# A minibinder against the PH domain of human LRBA

A phenylalanine on the face of a β-sheet was the landmark of this site, on the BEACH-type PH domain of human lipopolysaccharide-responsive and beige-like anchor protein (LRBA). No measured binding data enter this account; every structure and effect is a prediction.

Target sequence: NLAGPVSLSTPAQLVAPSVVVKGTLSVTSSELYFEVDEEDPNFKKIDPKILAYTEGLHGKWLFTEIRSIFSRRYLLQNTALEIFMANRVAVMFNFPDPATVKKVVNYLP

Starting binder, 82 residues: GPWRKIYNASDVIPELEEALYEKLKRYAKFLDDLEQEARDEGSSAERAEGLATAAEARRNFAIYVKMVLAPGANPADVYNLQ

Backbone model:
């Protein structure tokens, strides 16, 4: 999974309909990708059927696939982004703080 | 870039709304199936464990639904999901 030099890597949570998973969101000059923190005890106890059904766990998306970006509130904090793709898939990530969200947005198209 | 957009929670994009409803329906059925699989377990301990797993997933789903179906949500709307 060599997408070119990484411009930004940040801790992030993938917020999916049935589960929230910790990992790292990385942004390059042309794409973003998410990598699960497989050492997280909370990840290790997630039922495999739920993981298998969850989209985005090892997702990679080209900037040219991004249709729009929403600012979202997660648990009363303005720390989430929902990214809507051209193929009608939407993924949501929660970040550690609003400053991190701003950095991520600055690297997106 | 000129193609990037950040919408506040009050903005509506019909294509996203359609895709969202399809996703929510898929996950609702997935959760129903997960519950049914748990009920079909042979031991009472396995049934209880499976139902607890499904209940946690259903709770996460309810929170997710509130966040995405009320995208104009101010802090009060998100807070009310809790």
């Amino acid at each position: 999974n060599l997408a070119g030099p990484v411009s930004l890597s940040t801790p992030a949570q993938l917020v999916a309909p049935s589960v929230v998973v910790k990992g790292t969101l990385s942004v390059t000059s042309s794409e973003l990708y998410f990598e699960v923190d497989e050492e997280d005890p909370n990840f290790k106890k997630i039922d495999p059927k739920i993981l298998a059904y969850t989209e985005g766990l090892h997702g990679k998306w080209l900037f040219t696939e991004i249709r729009s970006i929403f600012s979202r509130r997660y648990l009363l904090q303005n720390t989430a982004l929902e990214i809507f793709m051209a193929n009608r898939v939407a993924v949501m990530f929660n970040f550690p703080d609003p400053a991190t969200v701003k950095k991520v947005v600055n690297y997106l198209p | 870039g000129p193609w990037r957009k950040i919408y506040n929670a009050s903005d509506v994009i019909p294509e996203l709304e359609e895709a969202l409803y399809e996703k929510l329906k898929r996950y609702a059925k997935f959760l129903d199936d997960l519950e049914q699989e748990a009920r079909d377990e042979g031991s009472s301990a396995e049934r209880a464990e499976g139902l607890a797993t499904a209940a946690e997933a259903r709770r996460n789903f309810a929170i997710y639904v509130k966040m995405v179906l009320a995208p104009g949500a101010n802090p009060a709307d998100v807070y009310n999901l809790q």

The binder's N-terminal loop paired with the target strand carrying Phe70. Its first helix ran past target Phe84 and Arg88 to Tyr53, while its second lay along target Pro17 and Ser18. Each mutant was built on, and compared with, the best design so far, and mutations were carried forward only where stated.

## p.Leu20Trp

Binder Leu20, in the first helix, had no lasting target contact. Following p.Leu20Trp, the binder was predicted to bind more weakly. The indole hydrogen-bonded to target Glu82 and lay against Phe84, reasonable contacts that left the loss unexplained.

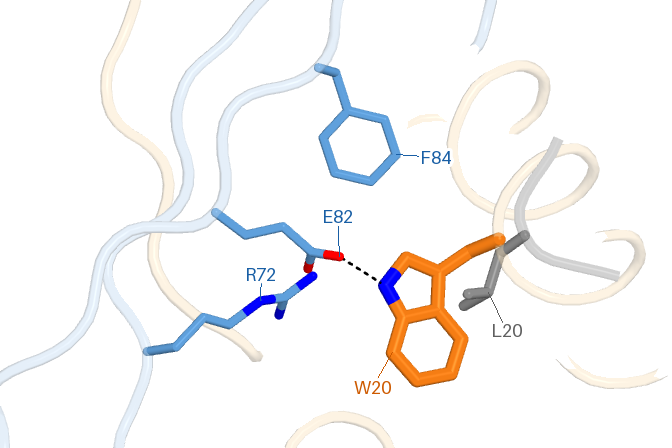
The p.Leu20Trp site, with the old side chain gray, the new one orange, and target Arg72, Glu82 and Phe84 blue. Dashes in these pictures mark polar contacts in a single prediction; only those that persist from model to model count as bonds in the text.

## p.Arg4Lys, p.Ile13Asn, p.Phe30Met and p.Asn60Trp

Binder Arg4 had held the target's C-terminal end, Ile13 its Phe70, Phe30 its Ile50 and Tyr53, and Asn60 its Ser18. For predicted binding, the combination was detrimental. Trp60 reached farther across the target, but Asn13 released Phe70 and Met30 released Ile50. The lost hydrophobic packing may have outweighed the gain.

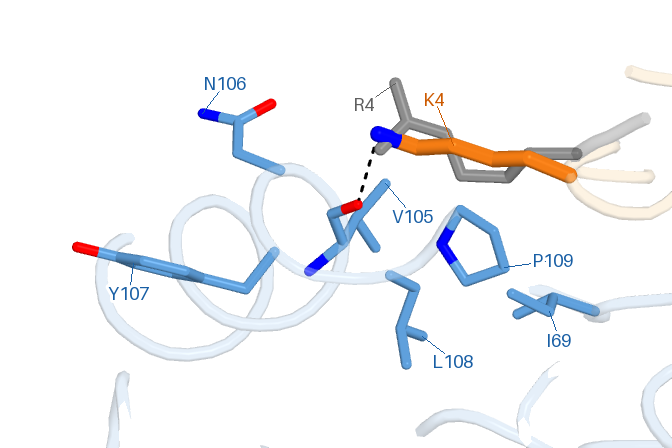
The p.Arg4Lys site beside target Val105, Leu108 and Pro109.

## p.Ala9Pro

Ala9, in the binder's loop, had no regular partner. There was reason to expect that p.Ala9Pro made binding stronger, and it was kept. The proline rested on target Ser71 and made a backbone hydrogen bond to Arg72. Its ring restricts backbone rotation, which plausibly lowered the cost of ordering the loop.

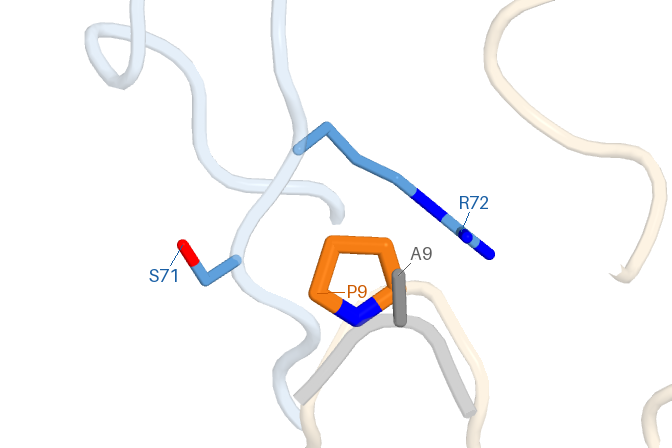
The p.Ala9Pro site beside target Ser71 and Arg72.

## p.Tyr7Leu, p.Asp11Ile, p.Arg26Asn and p.Asn60Ser

Binder Tyr7 had paired with target Ile69 and Ser71, Asp11 had grazed Phe70, and Arg26 and Asn60 had hydrogen-bonded to Tyr53 and Ser18, respectively. These mutations greatly weakened predicted binding. No reliable binding arrangement emerged, so the cause could not be traced.

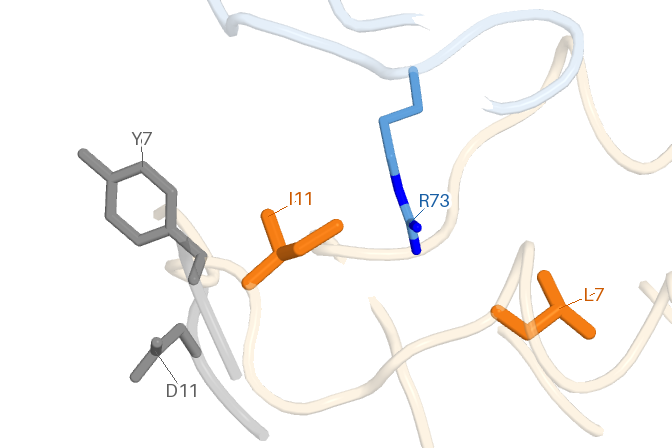
The p.Tyr7Leu and p.Asp11Ile sites with target Arg73, the old binder superposed on the new pose.

## p.Arg4Ser

Binder Arg4 now lay against target Ile69 and hydrogen-bonded to the backbone of Ile66 and Pro109. With p.Arg4Ser in place, computed binding fell. Serine, probably too short for these partners, made no stable contact, and binder Tyr7 lost its backbone bond to target Ser71.

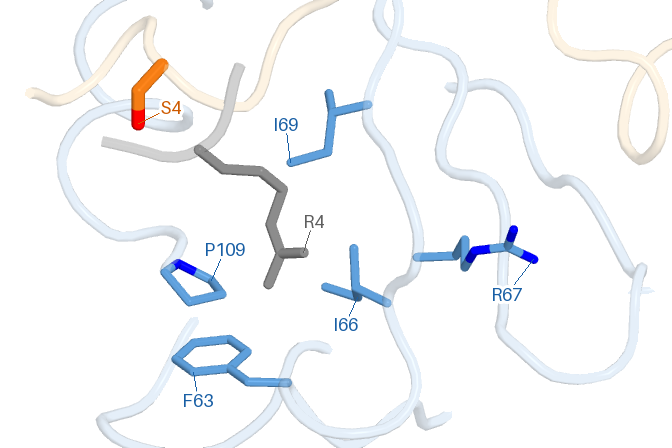
The p.Arg4Ser site beside target Ile66, Ile69 and Pro109.

## p.Leu16Glu and p.Leu20Trp

In the binder's first helix, Leu16 had leaned on target Phe84, while Leu20 remained unengaged. By the model's reckoning, this mutant bound about as well as the best design so far. Glu16 formed a salt bridge with target Arg67 and a hydrogen bond with Ser68, and Trp20 again bonded to target Glu82. The glutamate may have offset a cost of the tryptophan.

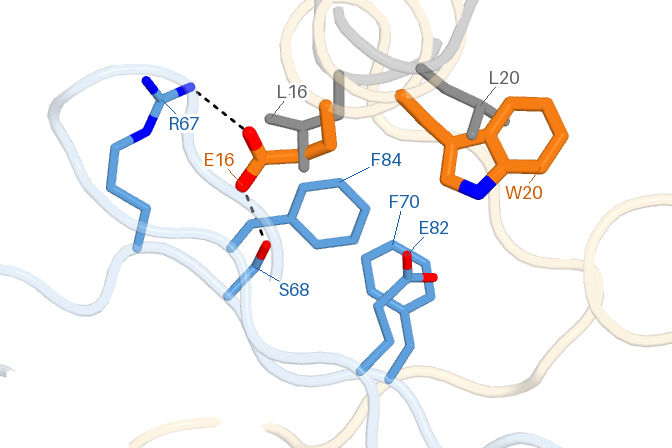
The p.Leu16Glu and p.Leu20Trp sites beside target Arg67, Ser68, Glu82 and Phe84.

## p.Ile13Thr and p.Tyr27Ala

Binder Ile13 had covered target Phe70, and Tyr27, in the first helix, had touched Pro17 and Tyr53. Following both mutations, the binder was expected to bind more weakly. Thr13 left Phe70, while Ala27 retained Pro17 and a backbone bond to Tyr53. The smaller side chains presumably buried less surface, though their shares were not separated.

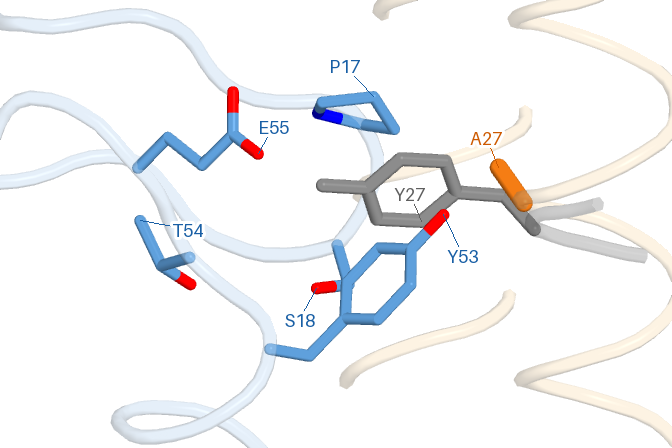
The p.Tyr27Ala site beside target Pro17 and Tyr53.

## p.Glu15Tyr and p.Phe30Trp

Along the binder's first helix, Glu15 had brushed target Arg88, and Phe30 had sat against Ile50 and Tyr53. For modelled binding, the pair was severely detrimental. Tyr15 reached target Arg67 and Met85, and Trp30 added Ser18, but the binder shifted and its loop lost packing on target Ile69. The larger rings may not have fitted the original placement.

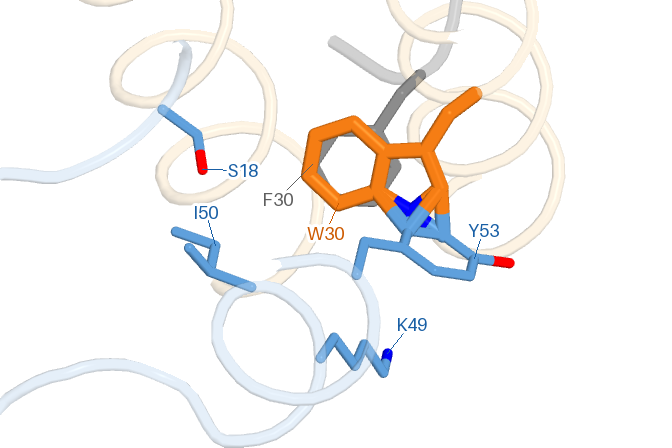
The p.Phe30Trp site beside target Ser18, Ile50 and Tyr53.

## p.Pro2Tyr

Pro2, near the binder's N-terminus, had only skimmed target Pro109. There was reason to expect weaker binding from p.Pro2Tyr. The tyrosine engaged target Val105, Asn106, Leu108 and Pro109, while binder Arg4 lost its bond to Pro109, suggesting competition for the same patch.

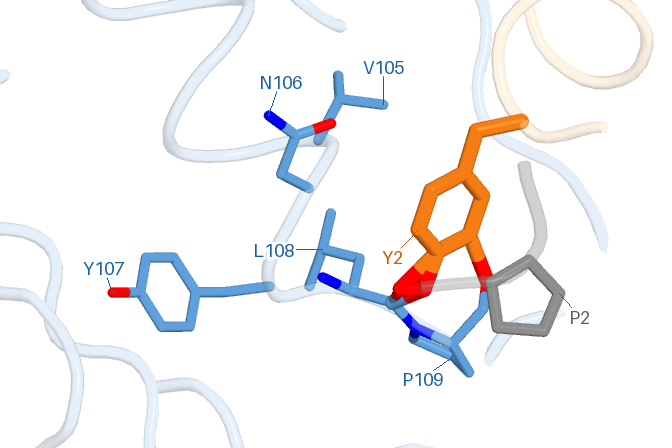
The p.Pro2Tyr site with target Val105 to Pro109, the old binder superposed on the new pose.

## p.Trp3Phe, p.Tyr7Lys and p.Ala28Gly

Binder Tyr7 had lain over target Ser68 and Phe70, whereas Trp3 and Ala28 had no consistent partners. These mutations had little net effect on predicted binding. The binder moved and Lys7 disengaged, but Phe3 settled among target Phe63, Ile66, Ile69 and Leu108. That hydrophobic packing perhaps compensated for the lost strand pairing.

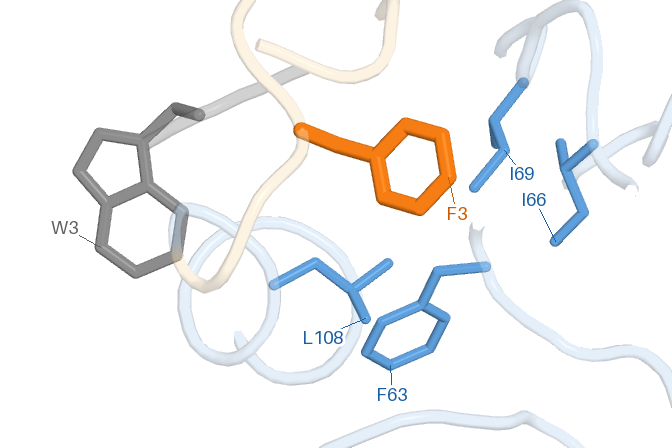
The p.Trp3Phe site with target Phe63, Ile66, Ile69 and Leu108, the old binder superposed on the new pose.

## p.Trp3His, p.Ile13Tyr, p.Tyr27Met and p.Leu34Asp

Binder Trp3 had been unengaged, while Ile13 had touched target Phe70, Tyr27 target Pro17 and Tyr53, and Leu34 target Lys49 and Ile50. With these mutations in place, predicted binding fell steeply, and the complex could not be modelled with confidence. Putting aspartate's charge beside Ile50 was one possible cause.

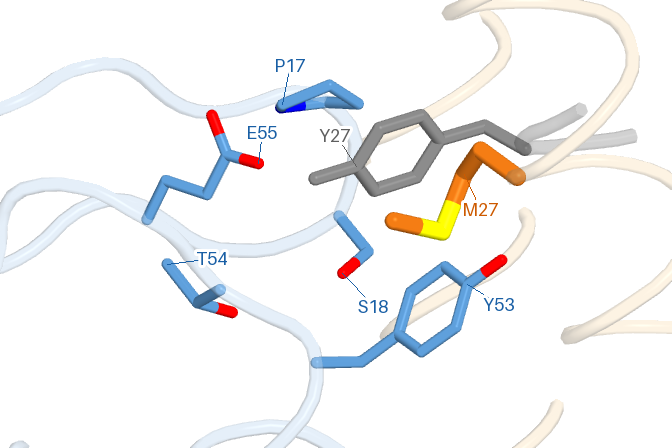
The p.Tyr27Met site with target Pro17, Ser18 and Tyr53.

## p.Trp3Tyr, p.Arg4Trp and p.Phe61Val

Beside the unengaged Trp3, binder Arg4 had bonded to target Ile66 and Pro109; Phe61, in the second helix, had held target Pro17. By the model's reckoning, this mutant was weaker than the best design so far. Tyr3 met target Thr64 and Val61 kept Pro17. Trp4 packed broadly but lacked arginine's hydrogen bonds, which may have contributed.

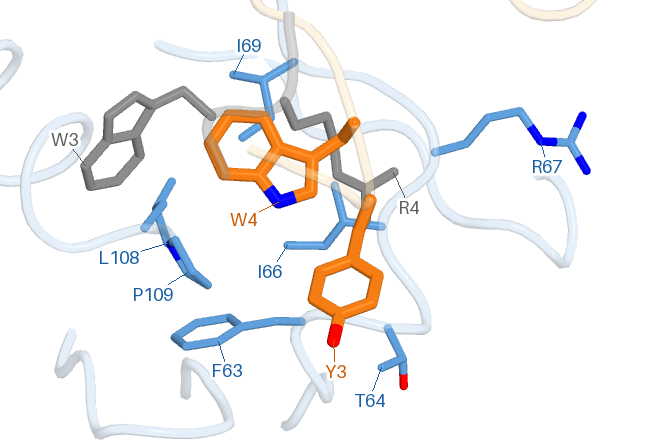
The p.Arg4Trp and p.Trp3Tyr sites with target Thr64, Ile66 and Pro109, the old binder superposed on the new pose.

## p.Arg4Ser, p.Tyr7Leu, p.Leu16Glu and p.Glu17Gln

Binder Arg4, Tyr7 and Leu16 had touched target Pro109, Phe70 and Phe84, respectively; Glu17 had no steady partner. Following these mutations, the binder was predicted to bind about as strongly as before. Leu7 preserved the strand pairing, which uses only backbone atoms. Glu16 again found target Arg67 and Ser68, possibly making up for the disengaged Ser4.

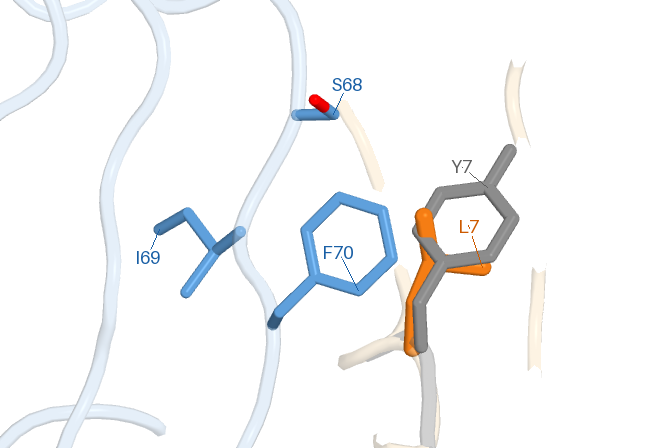
The p.Tyr7Leu site beside target Ser68, Ile69 and Phe70.

## p.Ile6Val and p.Tyr27Ala

Ile6, in the binder's loop, had nestled against target Ile69, Ser71 and Val105, and Tyr27 against Pro17 and Tyr53. For predicted binding, the pair was slightly beneficial, and both were kept. Val6 retained its partners and added target Phe70, while Ala27 kept Pro17 and a backbone bond to Tyr53. Since Ala27 had also appeared in a weaker mutant, a snugger valine was a plausible but unisolated cause.

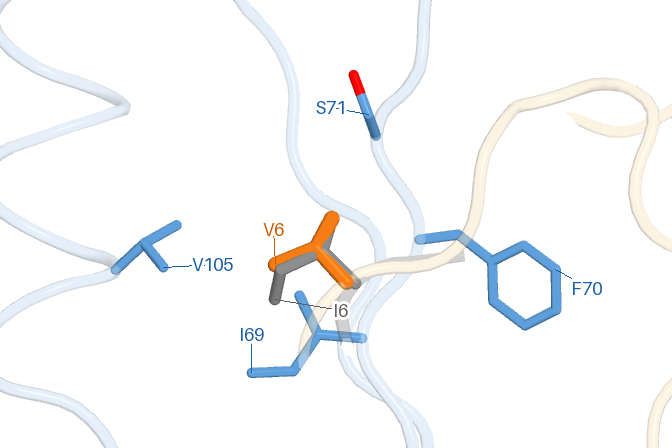
The p.Ile6Val site beside target Ile69, Phe70, Ser71 and Val105.

## p.Asp11Val, p.Glu18Gln, p.Glu37Tyr and p.Val68Tyr

Binder Glu37 had formed a salt bridge with target Lys49, while Asp11, Glu18 and Val68 made only glancing contacts. There was reason to expect neither stronger nor weaker binding. Val11 met target Phe70, and Tyr68 hydrogen-bonded to target Glu82. Tyr37 merely rested on Lys49, so the lost charge pairing may have cancelled those gains.

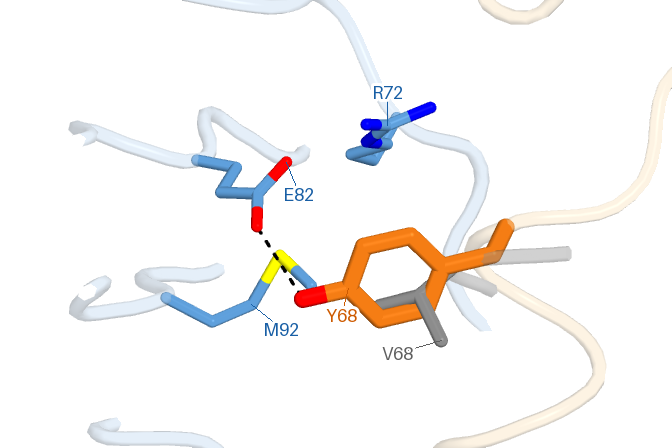
The p.Val68Tyr site beside target Arg72, Glu82 and Met92.

## p.Leu16Glu and p.Leu20Trp, with binder Val6 and Ala27

Binder Leu16 now touched target Phe70 and Phe84, and Leu20 still lacked a partner. This time the pair greatly weakened computed binding. Glu16 bridged to target Arg67 and Trp20 packed against target Glu82, Phe84 and Ala90, but the earlier hydrogen bonds to Ser68 and Glu82 were absent. Binder Val6 also left target Ile69, Ser71 and Val105, so a displaced loop may explain why the same pair fared differently.

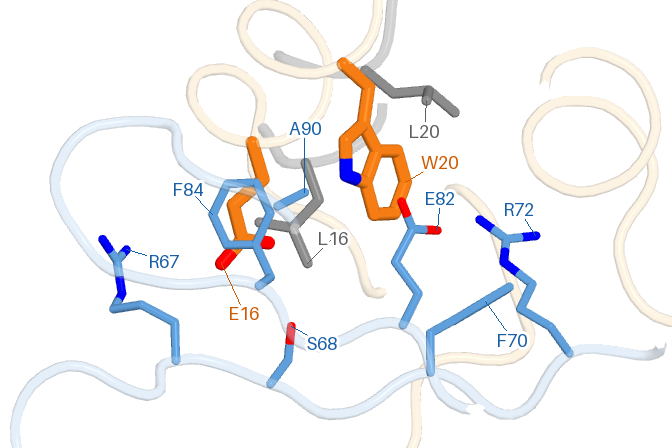
The p.Leu16Glu and p.Leu20Trp sites beside target Arg67, Glu82, Phe84 and Ala90.

## p.Arg4Thr and p.Leu16Glu

Binder Arg4 no longer had a lasting contact, while Leu16 lay on target Phe70 and Phe84. With both mutations in place, predicted binding rose slightly, and they were kept. Thr4 hydrogen-bonded to the backbone of target Leu108 and Pro109, and Glu16 engaged target Arg67 and Ser68. Either refastening the loop or matching the arginine's charge could have helped.

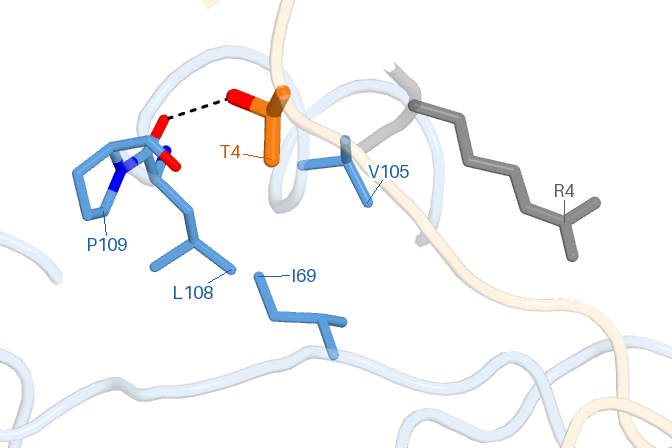
The p.Arg4Thr site with target Val105, Leu108 and Pro109, the old binder superposed on the new pose.

## p.Ile13Thr, p.Glu18Gln, p.Leu20Trp and p.Ala70Gly

Binder Ile13 had touched target Phe70, and Leu20 now reached Phe84; binder Glu18 and Ala70 were unengaged. By the model's reckoning, this mutant was slightly stronger than the best design so far, and replaced it. Thr13 released Phe70, but binder Val12 and Trp20 covered it, the indole also bonding to target Glu82. Shrinking residue 13 perhaps made room for a tryptophan that had not helped before.

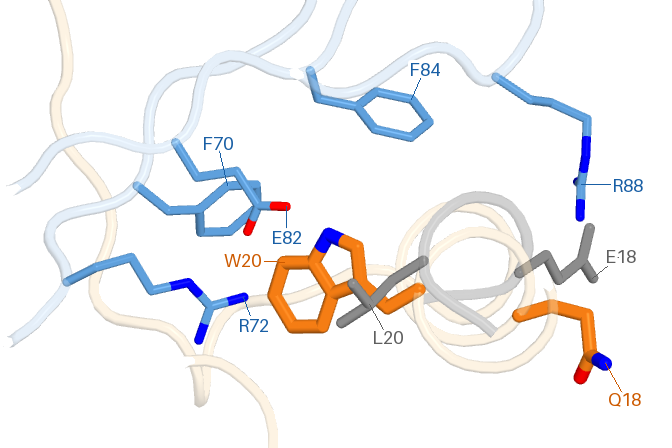
The p.Leu20Trp and p.Glu18Gln sites beside target Phe70, Arg72, Glu82 and Arg88.

## p.Tyr7Lys, p.Ala19Trp and p.Trp20Thr

Binder Tyr7 had paired with the target strand, Ala19 had touched target Phe84 and Arg88, and Trp20 target Phe70, Arg72 and Glu82. Following these mutations, the binder was predicted to bind slightly more strongly, and they were kept. Lys7 retained Phe70 and the backbone bond to target Ile69. Thr20 scarcely reached the target, but Trp19 lay against its Arg67, Phe84 and Arg88. Aromatic rings pack well against arginines, so the indole may have been better placed there.

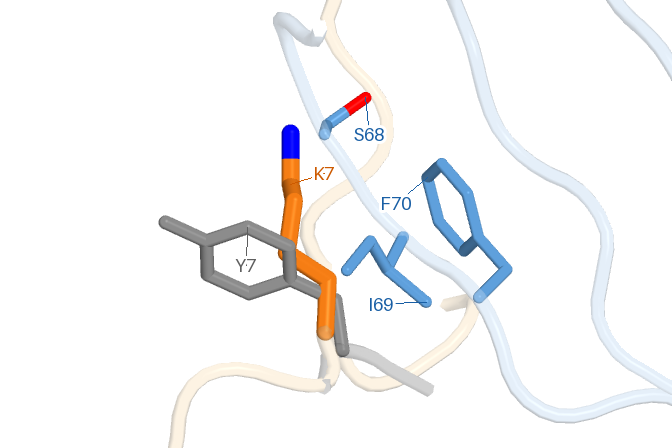
The p.Tyr7Lys site beside target Ser68, Ile69 and Phe70.

## The resulting design

This last mutant was the best overall, predicted to bind far better than the start through a confidently modelled interface. It carried p.Arg4Thr, p.Ile6Val, p.Tyr7Lys, p.Ala9Pro, p.Ile13Thr, p.Leu16Glu, p.Glu18Gln, p.Ala19Trp, p.Leu20Thr, p.Tyr27Ala and p.Ala70Gly.

Final sequence: GPWTKVKNPSDVTPEEEQWTYEKLKRAAKFLDDLEQEARDEGSSAERAEGLATAAEARRNFAIYVKMVLGPGANPADVYNLQ

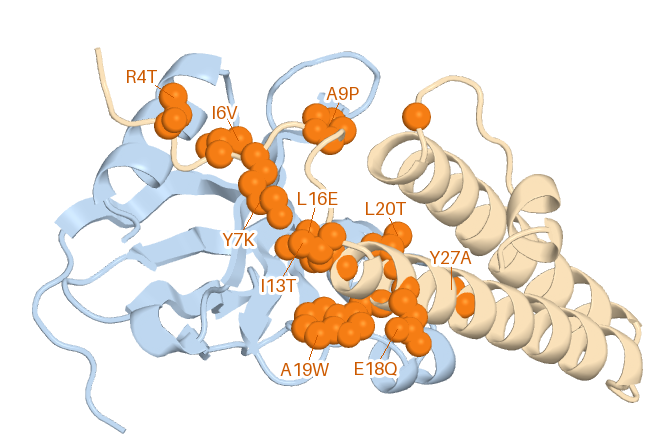
The whole final complex, target pale blue and binder pale orange, with side chains that differ from the start as orange spheres.

## What this target wanted

The predictions favored a binder loop paired with the target backbone at Ile69, with compact hydrophobic side chains at binder positions 6 and 12 covering target Phe70. They also favored proline at binder position 9, the only gain isolated to one mutation.

In the first helix, the favored design placed acids at 15, 22 and 37 opposite target Arg67, Arg88 and Lys49, a glutamate at 16 by target Ser68, and an aromatic ring at 19 on target Phe84. Hydrophobic residues at binder positions 30 and 34 covered target Ile50, while alanine sufficed at 27. In the second helix, Asn60 bonded to target Ser18, Phe61 and Tyr64 met target Pro17, and Ile63 and Met67 lay on target Tyr74.

The predictions argued against tyrosine at binder position 2, serine alone at 4, enlarging 15 and 30 together, and uncovering target Phe70 without replacement packing. Tryptophan at binder position 20 depended heavily on its neighbors. Above all, added bulk tended not to improve predicted binding when the loop lost its hold on the target strand.